# Reading an antibody interface with NinB, mutant by mutant

The target is NinB protein: MKRWRITQDNLPNLIEKLSQLNFSKKWEVTITESKDKRSVDQNDRLWALYKSIGDHVGYTPDQVHDIMGYKFLRKQKVINNKTVEVVRSTTNLSIKEMTEYQENIELWAGQLGWSWNYDER

The starting antibody Fv, with heavy (HC) and light (LC) chains each numbered sequentially: VH: QVQLVESGGGLVQPGGSLRLSCAASGFTFSSYFMSWVRQAPGKGLEWVSAINSDGSATYYADSVKGRFTISRDNSKNTLYLQMNSLRAEDTAVYYCARMLGNIGFPTGMGVWGQGTLVTVSS VL: QSALTQPASVSGSPGQSITISCTGTSSDVEGVAAVSWYQQHPGKAPKLMIYGNSKRPSGVSNRFSGSKSGNTASLTISGLQAGDEADYYCSSLDLIEDRIVFGTGTKVEIK

This is the structural model for those sequences.
């Protein structure tokens, strides 16, 4: 069973994936209201996301971690009146910030044709 | 039969504009990422731009950002490249290419057109 | 922007095997992502030979094989034939800059 967290930003990607189903088969879809989970589940989900992306592009999850942090967790910081760019640690993200980070990764990856694996085929 | 046919190439002066078209047939155009690739005479391939299947995301090489705009009209099965502020170094054969579908990284360019020549010269 | 580095030319005798290398230009990337290989005969459009580092499209001979190790991808052509004489380009996806990068190209010559 595949799960897809539906957001307004990723709805077009879901619709596109559903349109590519083989309709000679019978399909069932279940839609339930999502309930937020605790940060432990978020960390496990993040590393599964890194692995899924990495499996398609030939990178390890650690390499994907570094790339995604550089893309989505850069922050400007003023040191001695100079603006310096730093990459935030994922361990310092709030629950809301971690949710936004993962959604940004999924949106970016989906625009490049990525989807969650196996059951979404 | 899967086919891509480019058109709109020609001679243009520096600073001018030109719009390339690529007519697609024989496949579900709206299911595929599309790309423009150019090749200057006697030179190698240079990626120019790409667009996802519904046009919601576009990508550009640094050499063309701000000057070129990729677009698509899925109702007409047509890909476009609007080229503005043309320079001599934009002189090339421009190819339209179909990337592998909207599934999975990475994508390859599995179907190519014949190319259309753009010459930027005084 | 940086192109992927390929040798300018590689030559071989009919029936032999040759290998073309494709190397990323920056140590900031721990490898090339998802390499594709293209064959181009003079005056013709490129043809996809390998995608996803090692996968062959339908209709491409198994004499063509691709591999990747670290920051270097390789195309191997076994059983060289006169029709293999062409230019060969690699390409990779740059995930940081969201762009496609081609290699510098390699001319394969049959002696």

All structures and binding outcomes here are computed predictions rather than measurements.

## 1. HC N102P and LC A34D/I96V

HC Asn102 grazes NinB Gly113, and LC Ala34 shares a backbone hydrogen bond with NinB Val57. LC Ile96 rests against NinB Ile67 and Tyr70 while its backbone bonds to Lys71. What do these mutations do to modelled binding?

Prediction: They impair it, so the starting design remains the baseline.

No reliable pose emerges. Valine may cover Ile67 and Tyr70 less well than the larger isoleucine, but its effect cannot be separated from the others.

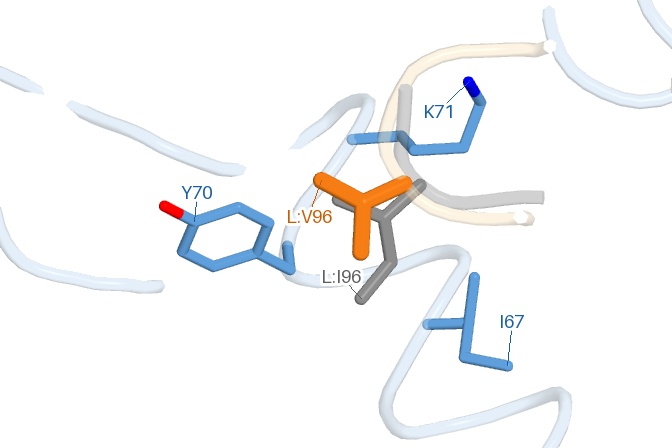
LC I96V overlaid on the baseline pose near NinB Ile67, Tyr70 and Lys71, with the old side chain gray, the new orange and the target blue. In every panel, a dashed line is a polar contact in that particular model; only those that persist from model to model count as bonds in the text.

## 2. HC N102K/I103Y and LC D98V

HC Asn102 and Ile103 only brush NinB Gly113. LC Asp98 forms a salt bridge with NinB Lys71 and both touches and hydrogen-bonds to Trp108. Is this mutant's predicted affinity enhanced over the baseline?

Prediction: No, it is diminished, and the baseline stays.

The antibody cannot be placed with confidence. Valine can form neither of aspartate's polar interactions, making LC D98V a plausible cause.

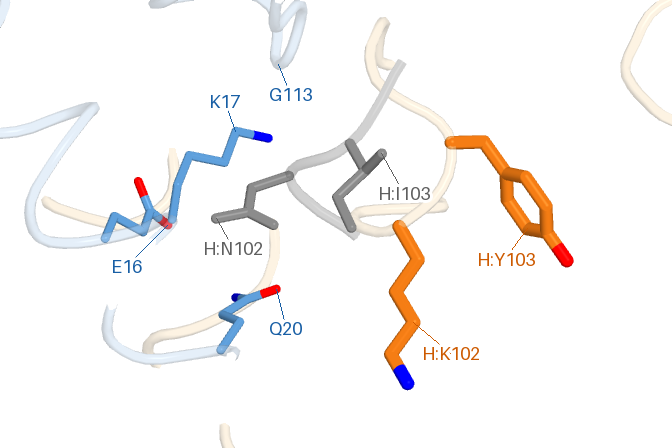
HC N102K/I103Y overlaid on the baseline pose, with NinB Glu16, Lys17, Gln20 and Gly113.

## 3. HC I103Y/G104S and LC V32L

HC Ile103 skims NinB Gly113, and HC Gly104 lightly meets NinB His56, Leu112 and Gly113. LC Val32 has no lasting contact. Would you tag this mutant better, worse or tied?

Prediction: Better. All three mutations enter the baseline.

HC Tyr103 and Ser104 now just reach NinB Tyr118, and LC Leu32 brushes NinB Gly58 and Tyr59. Larger side chains may fill out the rim of the interface, though contacts this faint single out no mutation.

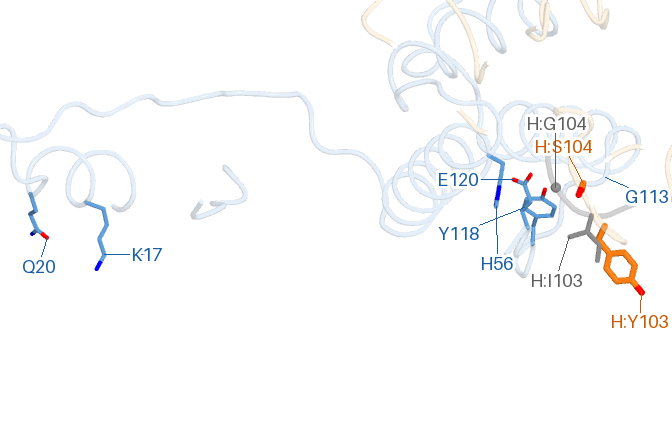
HC I103Y/G104S with nearby NinB residues, including His56, Gly113 and Tyr118.

## 4. HC F105P and LC I96V/D98E

HC Phe105 nestles among NinB Ile53, His56, Val57, Leu112 and Trp114. LC Ile96 covers NinB Ile67 and Tyr70, while LC Asp98 holds NinB Lys71 and Trp108. How does computed binding respond?

Prediction: It suffers greatly. The baseline is unchanged.

There is no dependable pose to inspect. Two hydrophobic side chains shrink as an acidic one lengthens, which may disturb too much of the interface at once.

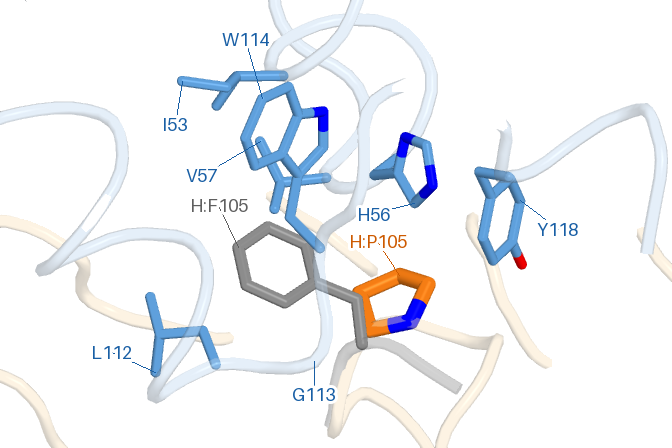
HC F105P among NinB Ile53, His56, Val57, Leu112 and Trp114.

## 5. HC F33L/Y59N/Y103L

HC Phe33 lies against NinB Leu112 and Gly113, and HC Tyr59 also meets that leucine. HC Tyr103 grazes NinB Gly113 and Tyr118. Does replacing these rings raise the expected affinity?

Prediction: No, it lowers it, and the rings are kept.

HC Leu33 still reaches NinB Leu112, but HC Asn59 does not, and HC Leu103 only skims NinB Gly113 and Ser115. HC Asn52 loses its hydrogen bond to the NinB Gln111 backbone. Thinner coverage around Leu112 probably outweighs a contact gained between LC Leu95 and NinB Ile67.

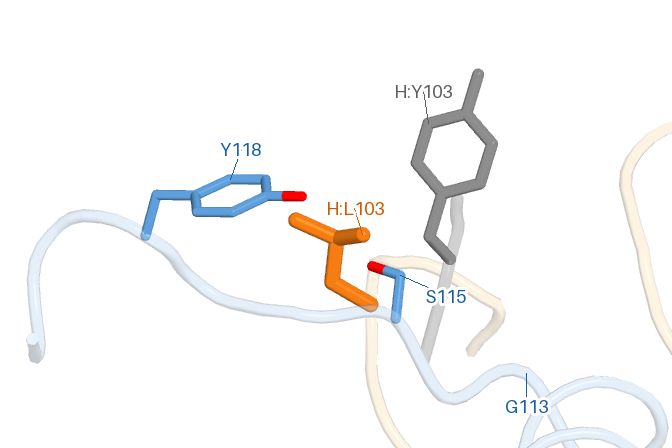
HC Y103L beside NinB Gly113, Ser115 and Tyr118.

## 6. HC N102P/F105P and LC A34D

HC Asn102 now has no stable contact, HC Phe105 fills the patch around NinB His56 and Trp114, and LC Ala34 pairs with the NinB Val57 backbone. Better, worse or a tie?

Prediction: Better. This mutant becomes the baseline.

The pose shifts, and HC Pro105 touches only NinB His56. LC Asp34 keeps the backbone bond and settles against NinB Val57 and Gly58. New hydrogen bonds join LC Asp28 to NinB Tyr70 and the LC Ala33 backbone to NinB Tyr59. Meanwhile, HC Asn52 loses its bond to NinB Gln111, and LC Asp98 its packing against NinB Trp108.

The prolines may stiffen the third HC binding loop while the LC fits more closely. Each of these mutations has already appeared in a losing mutant alongside LC I96V, so a combination's result need not apply to its members.

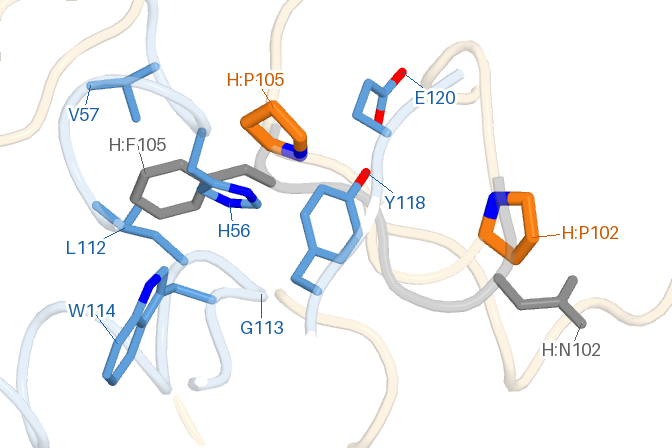
HC N102P/F105P near NinB His56, Val57, Leu112 and Trp114.

## 7. LC A33Q/K55Y/I96Y

LC Ala33 sits against NinB Tyr59 and bonds to it through the backbone. LC Lys55 grazes NinB Arg121, and LC Ile96 meets NinB Ile67, Tyr70 and Lys71. In brief, what happens to predicted binding?

Prediction: It is severely impaired, leaving the baseline in place.

No convincing pose is found. Glutamine and tyrosine may be too bulky for the close contacts at LC positions 33 and 96.

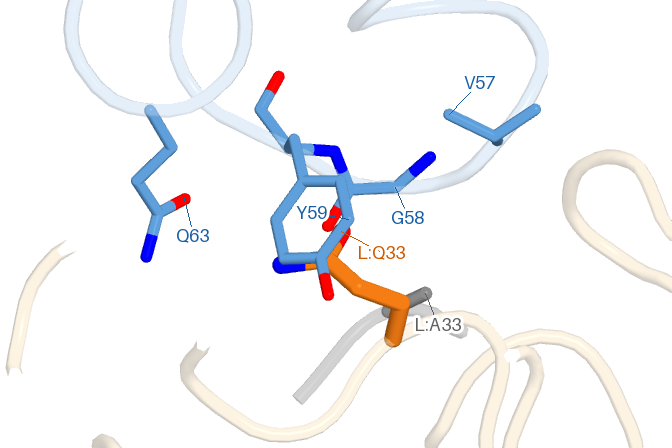
LC A33Q overlaid on the baseline pose, with NinB Val57, Gly58, Tyr59 and Gln63.

## 8. HC A57T/S104G/P105I

HC Ala57 contacts NinB Gln111, and HC Pro105 leans on NinB His56. HC Ser104 brushes NinB His56, Leu112 and Tyr118. Does modelled affinity exceed the baseline's?

Prediction: No, it falls far short, and nothing carries forward.

The binding geometry is uncertain. Adding glycine while removing proline could loosen the loop, although the starting design also has glycine and no proline at these positions, so any such cost would depend on context.

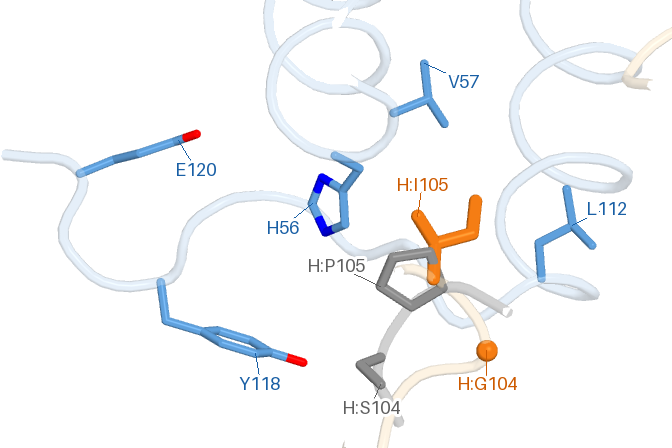
HC S104G/P105I near NinB His56, Val57, Leu112 and Tyr118.

## 9. HC A57V and LC G31N/A33S

HC Ala57 touches NinB Gln111, while LC Gly31 and Ala33 both make backbone hydrogen bonds to NinB Tyr59. Which tag fits: better, worse or tie?

Prediction: Worse, by a wide margin. The baseline holds.

HC Val57 and LC Ser33 preserve their contacts, and HC Tyr59 gains a bond to the NinB Gln111 backbone. LC Asn31, however, trades the bond to NinB Tyr59 for contact with Gln63. LC Asp28 and Glu30 also lose their bonds to NinB Tyr70 and Gln63, respectively. This loop may need glycine's backbone freedom to align its hydrogen bonds.

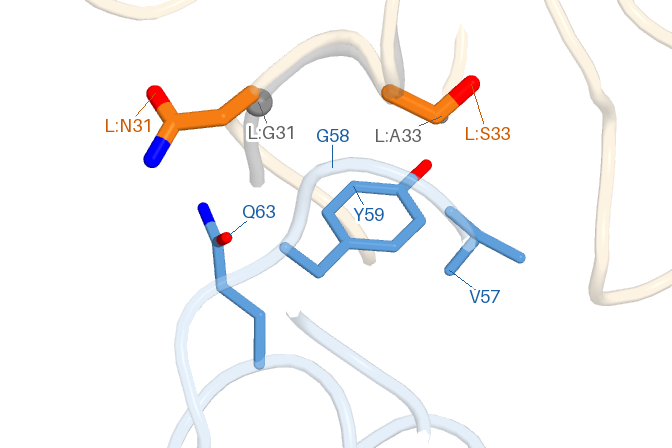
LC G31N/A33S beside NinB Val57, Gly58, Tyr59 and Gln63.

## 10. HC S104P and LC V29I/L95Y

HC Ser104 skims NinB His56, Leu112 and Tyr118, and LC Val29 touches NinB Ile67. LC Leu95 sits among NinB Val57, Tyr59, Ile67 and Trp108. What is the expected effect on binding?

Prediction: A large loss, so the baseline is retained.

The complex has no trustworthy pose. Tyrosine may overfill the hydrophobic hollow that leucine occupies, and another proline could strain the HC loop.

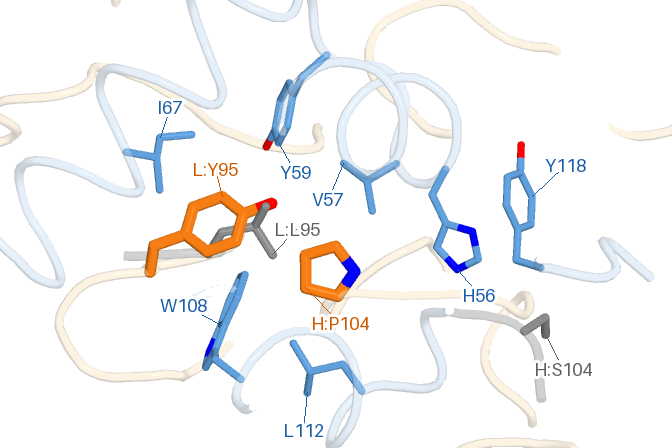
LC L95Y and HC S104P with NinB His56, Val57, Tyr59, Ile67 and Trp108.

## 11. HC M99T/G108V and LC V29A

HC Met99 and Gly108 make no persistent contact with the target, whereas LC Val29 rests on NinB Ile67. Is computed affinity enhanced?

Prediction: Yes, enhanced. The baseline takes all three mutations.

None of the new residues steadily touches NinB. Elsewhere, HC Tyr103 settles against NinB Ser115 and Tyr118. Against that, HC Phe33 leaves NinB Gln111 and Gly113, LC Asp28 loses its bond to NinB Tyr70, and LC Glu30 approaches the similarly charged NinB Asp66. The contacts do not clearly explain the gain, which may come from reshaped loops.

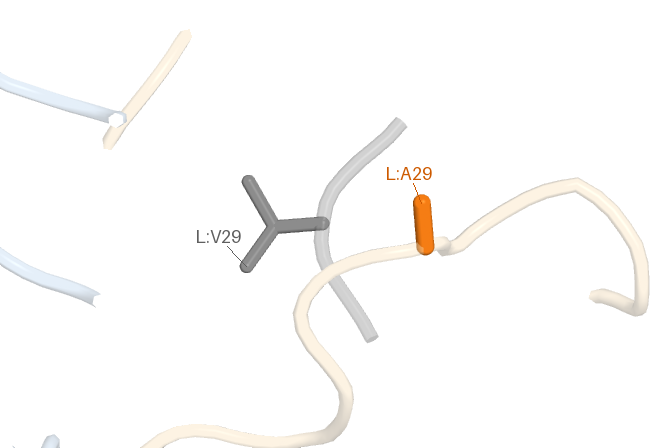
LC V29A, with the previous binder overlaid on the new pose and no NinB residue close enough to draw.

## 12. HC T107G and LC I96V/D98E

HC Thr107 has no regular target partner. LC Ile96 touches NinB Tyr70, LC Asp98 bonds to NinB Trp108, and both engage NinB Lys71. Is this mutant better, worse or level?

Prediction: Much worse, and it is set aside.

Without a reliable pose, the cause is uncertain. LC I96V/D98E also appears in mutant 4, suggesting that the region around Lys71 is sensitive to side-chain length.

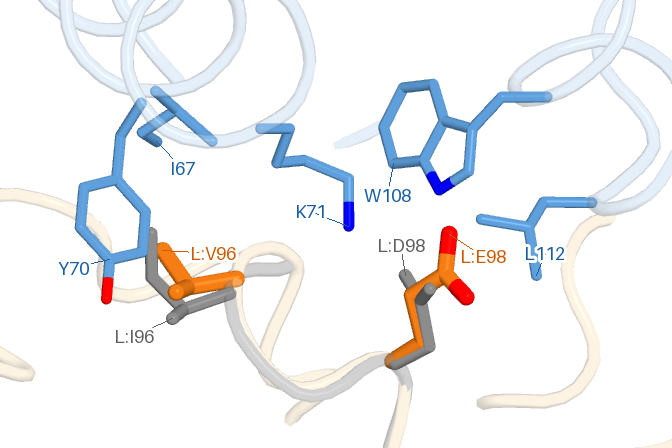
LC I96V/D98E overlaid on the baseline pose, with NinB Ile67, Tyr70, Lys71 and Trp108.

## 13. LC A29V/I96V/D98E

LC Ala29, which lacks a stable contact, reverts to valine. LC Ile96 and Asp98 again change where they meet NinB Tyr70, Lys71 and Trp108. How does modelled binding fare?

Prediction: It weakens sharply. The baseline stands.

LC Val29 finds no steady partner, LC Val96 moves from NinB Tyr70 to Ile67, and LC Glu98 keeps the salt bridge and hydrogen bond. Despite some gains elsewhere, HC Tyr103 leaves NinB Ser115, HC Pro106 leaves NinB Leu112, and LC Ala33 loses its bond to NinB Tyr59. Conservative mutations may preserve local bonds while nudging distant contacts apart.

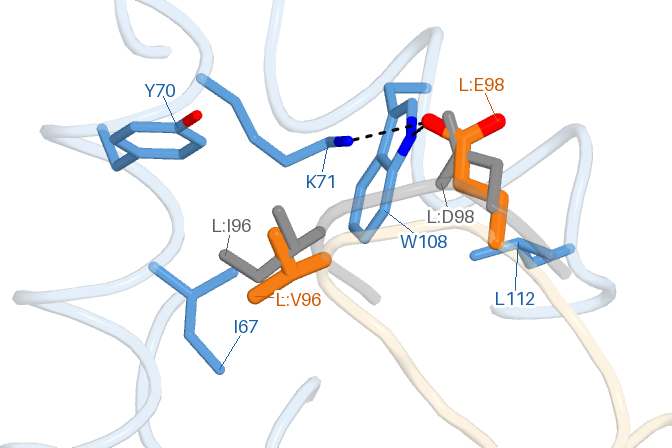
LC I96V/D98E beside NinB Ile67, Tyr70, Lys71 and Trp108.

## 14. LC A29V/D98E/I100V

Here LC Ile96 stays. Neither LC Ala29 nor Ile100 has a lasting target contact, while LC Asp98 holds NinB Lys71 and Trp108. Does predicted affinity rise above the baseline?

Prediction: No, it drops steeply, and the mutations are discarded.

LC Val29 grazes NinB Ile67, LC Val100 makes no steady contact, and LC Glu98 retains both partners. The HC again loses the same contacts with NinB Ser115 and Leu112. LC I96V is therefore unnecessary for a large loss. Glutamate's extra methylene is a likely contributor, though it is never tested alone.

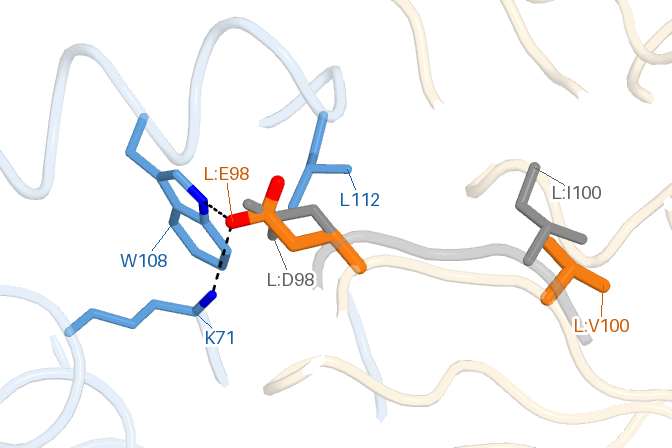
LC D98E/I100V with NinB Lys71, Trp108 and Leu112.

## 15. HC F33M/P105T and LC L32F

HC Phe33 contacts NinB Leu112, HC Pro105 contacts NinB His56, and LC Leu32 brushes NinB Gly58 and Tyr59. Would you call it better, worse or a tie?

Prediction: Worse. The baseline carries on.

Each replacement keeps those partners, but hydrogen bonds vanish between LC Gly31 and NinB Tyr59 and between LC Lys68 and the NinB Gly58 backbone. A bulkier LC residue 32 or a looser HC loop might displace them.

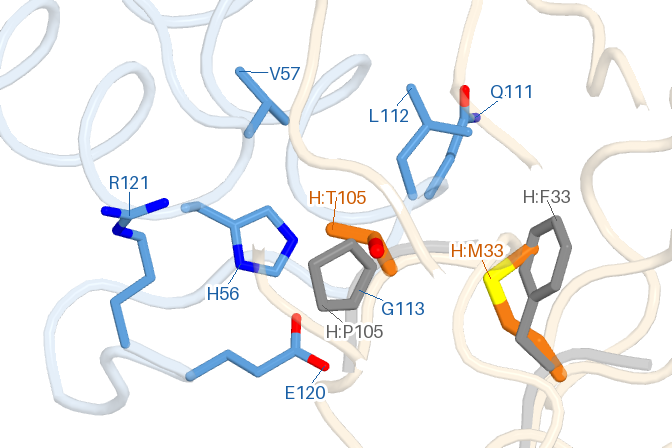
HC F33M/P105T near NinB His56, Val57, Gln111 and Leu112.

## 16. HC Y59F and LC L32K/L95M

HC Tyr59 lies on NinB Leu112, and LC Leu32 skims NinB Gly58 and Tyr59. LC Leu95 occupies the hollow formed by NinB Val57, Tyr59, Ile67 and Trp108. What becomes of computed binding?

Prediction: It is greatly impaired, so the baseline remains.

HC Phe59 and LC Lys32 keep the same contacts, and LC Met95 additionally reaches NinB Val64. Yet LC Gly31 and Ala33 both lose their bonds to NinB Tyr59. Extra hydrophobic contact apparently cannot make up for them.

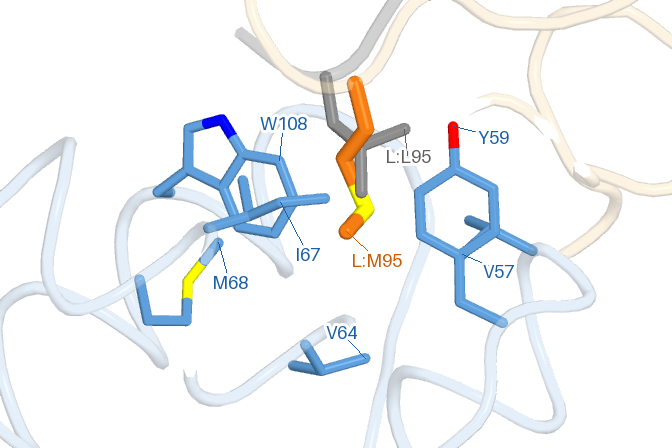
LC L95M among NinB Val57, Tyr59, Val64, Ile67, Met68 and Trp108.

## What the predictions favor

The best design is mutant 11, predicted to bind far better than the start. It carries HC M99T/N102P/I103Y/G104S/F105P/G108V and LC V29A/V32L/A34D.

Its sequence is: VH: QVQLVESGGGLVQPGGSLRLSCAASGFTFSSYFMSWVRQAPGKGLEWVSAINSDGSATYYADSVKGRFTISRDNSKNTLYLQMNSLRAEDTAVYYCARTLGPYSPPTVMGVWGQGTLVTVSS VL: QSALTQPASVSGSPGQSITISCTGTSSDAEGLADVSWYQQHPGKAPKLMIYGNSKRPSGVSNRFSGSKSGNTASLTISGLQAGDEADYYCSSLDLIEDRIVFGTGTKVEIK

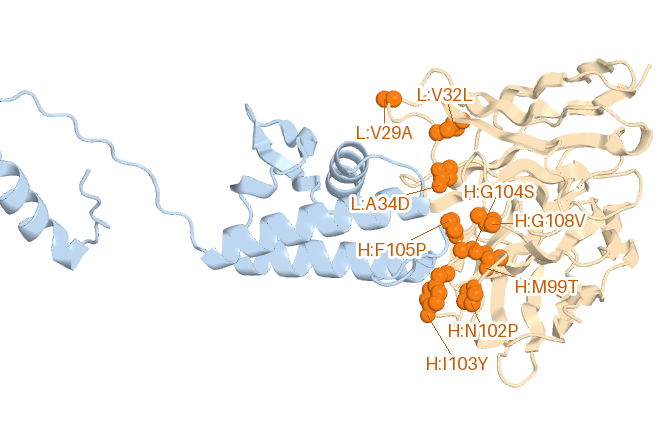
The final complex, with NinB pale blue, the antibody pale orange and side chains that differ from the start as orange spheres.

The predictions favor leucine at LC 95 in NinB's hydrophobic hollow, isoleucine at LC 96 against NinB Tyr70, and a short acid at LC 98 for NinB Lys71 and Trp108. They also favor hydrogen bonds along NinB Val57 to Tyr59, supplied by LC Lys68 and the backbones of LC Asp34 and the small LC Gly31 and Ala33.

On the HC, the preferred arrangement has aromatic Phe33 and Tyr59, with Pro106, around NinB Leu112. HC Asn52 and Ala57 meet NinB Gln111, the HC Tyr103 ring covers NinB Ser115 and Tyr118, and compact HC Pro105 rests on NinB His56.

Because the mutations come in groups, these individual preferences remain inferences. The predictions argue against resizing LC 95, 96 or 98, enlarging LC 31 or 33, stripping the HC rings, or adding contact at the expense of the hydrogen bonds to NinB Tyr59.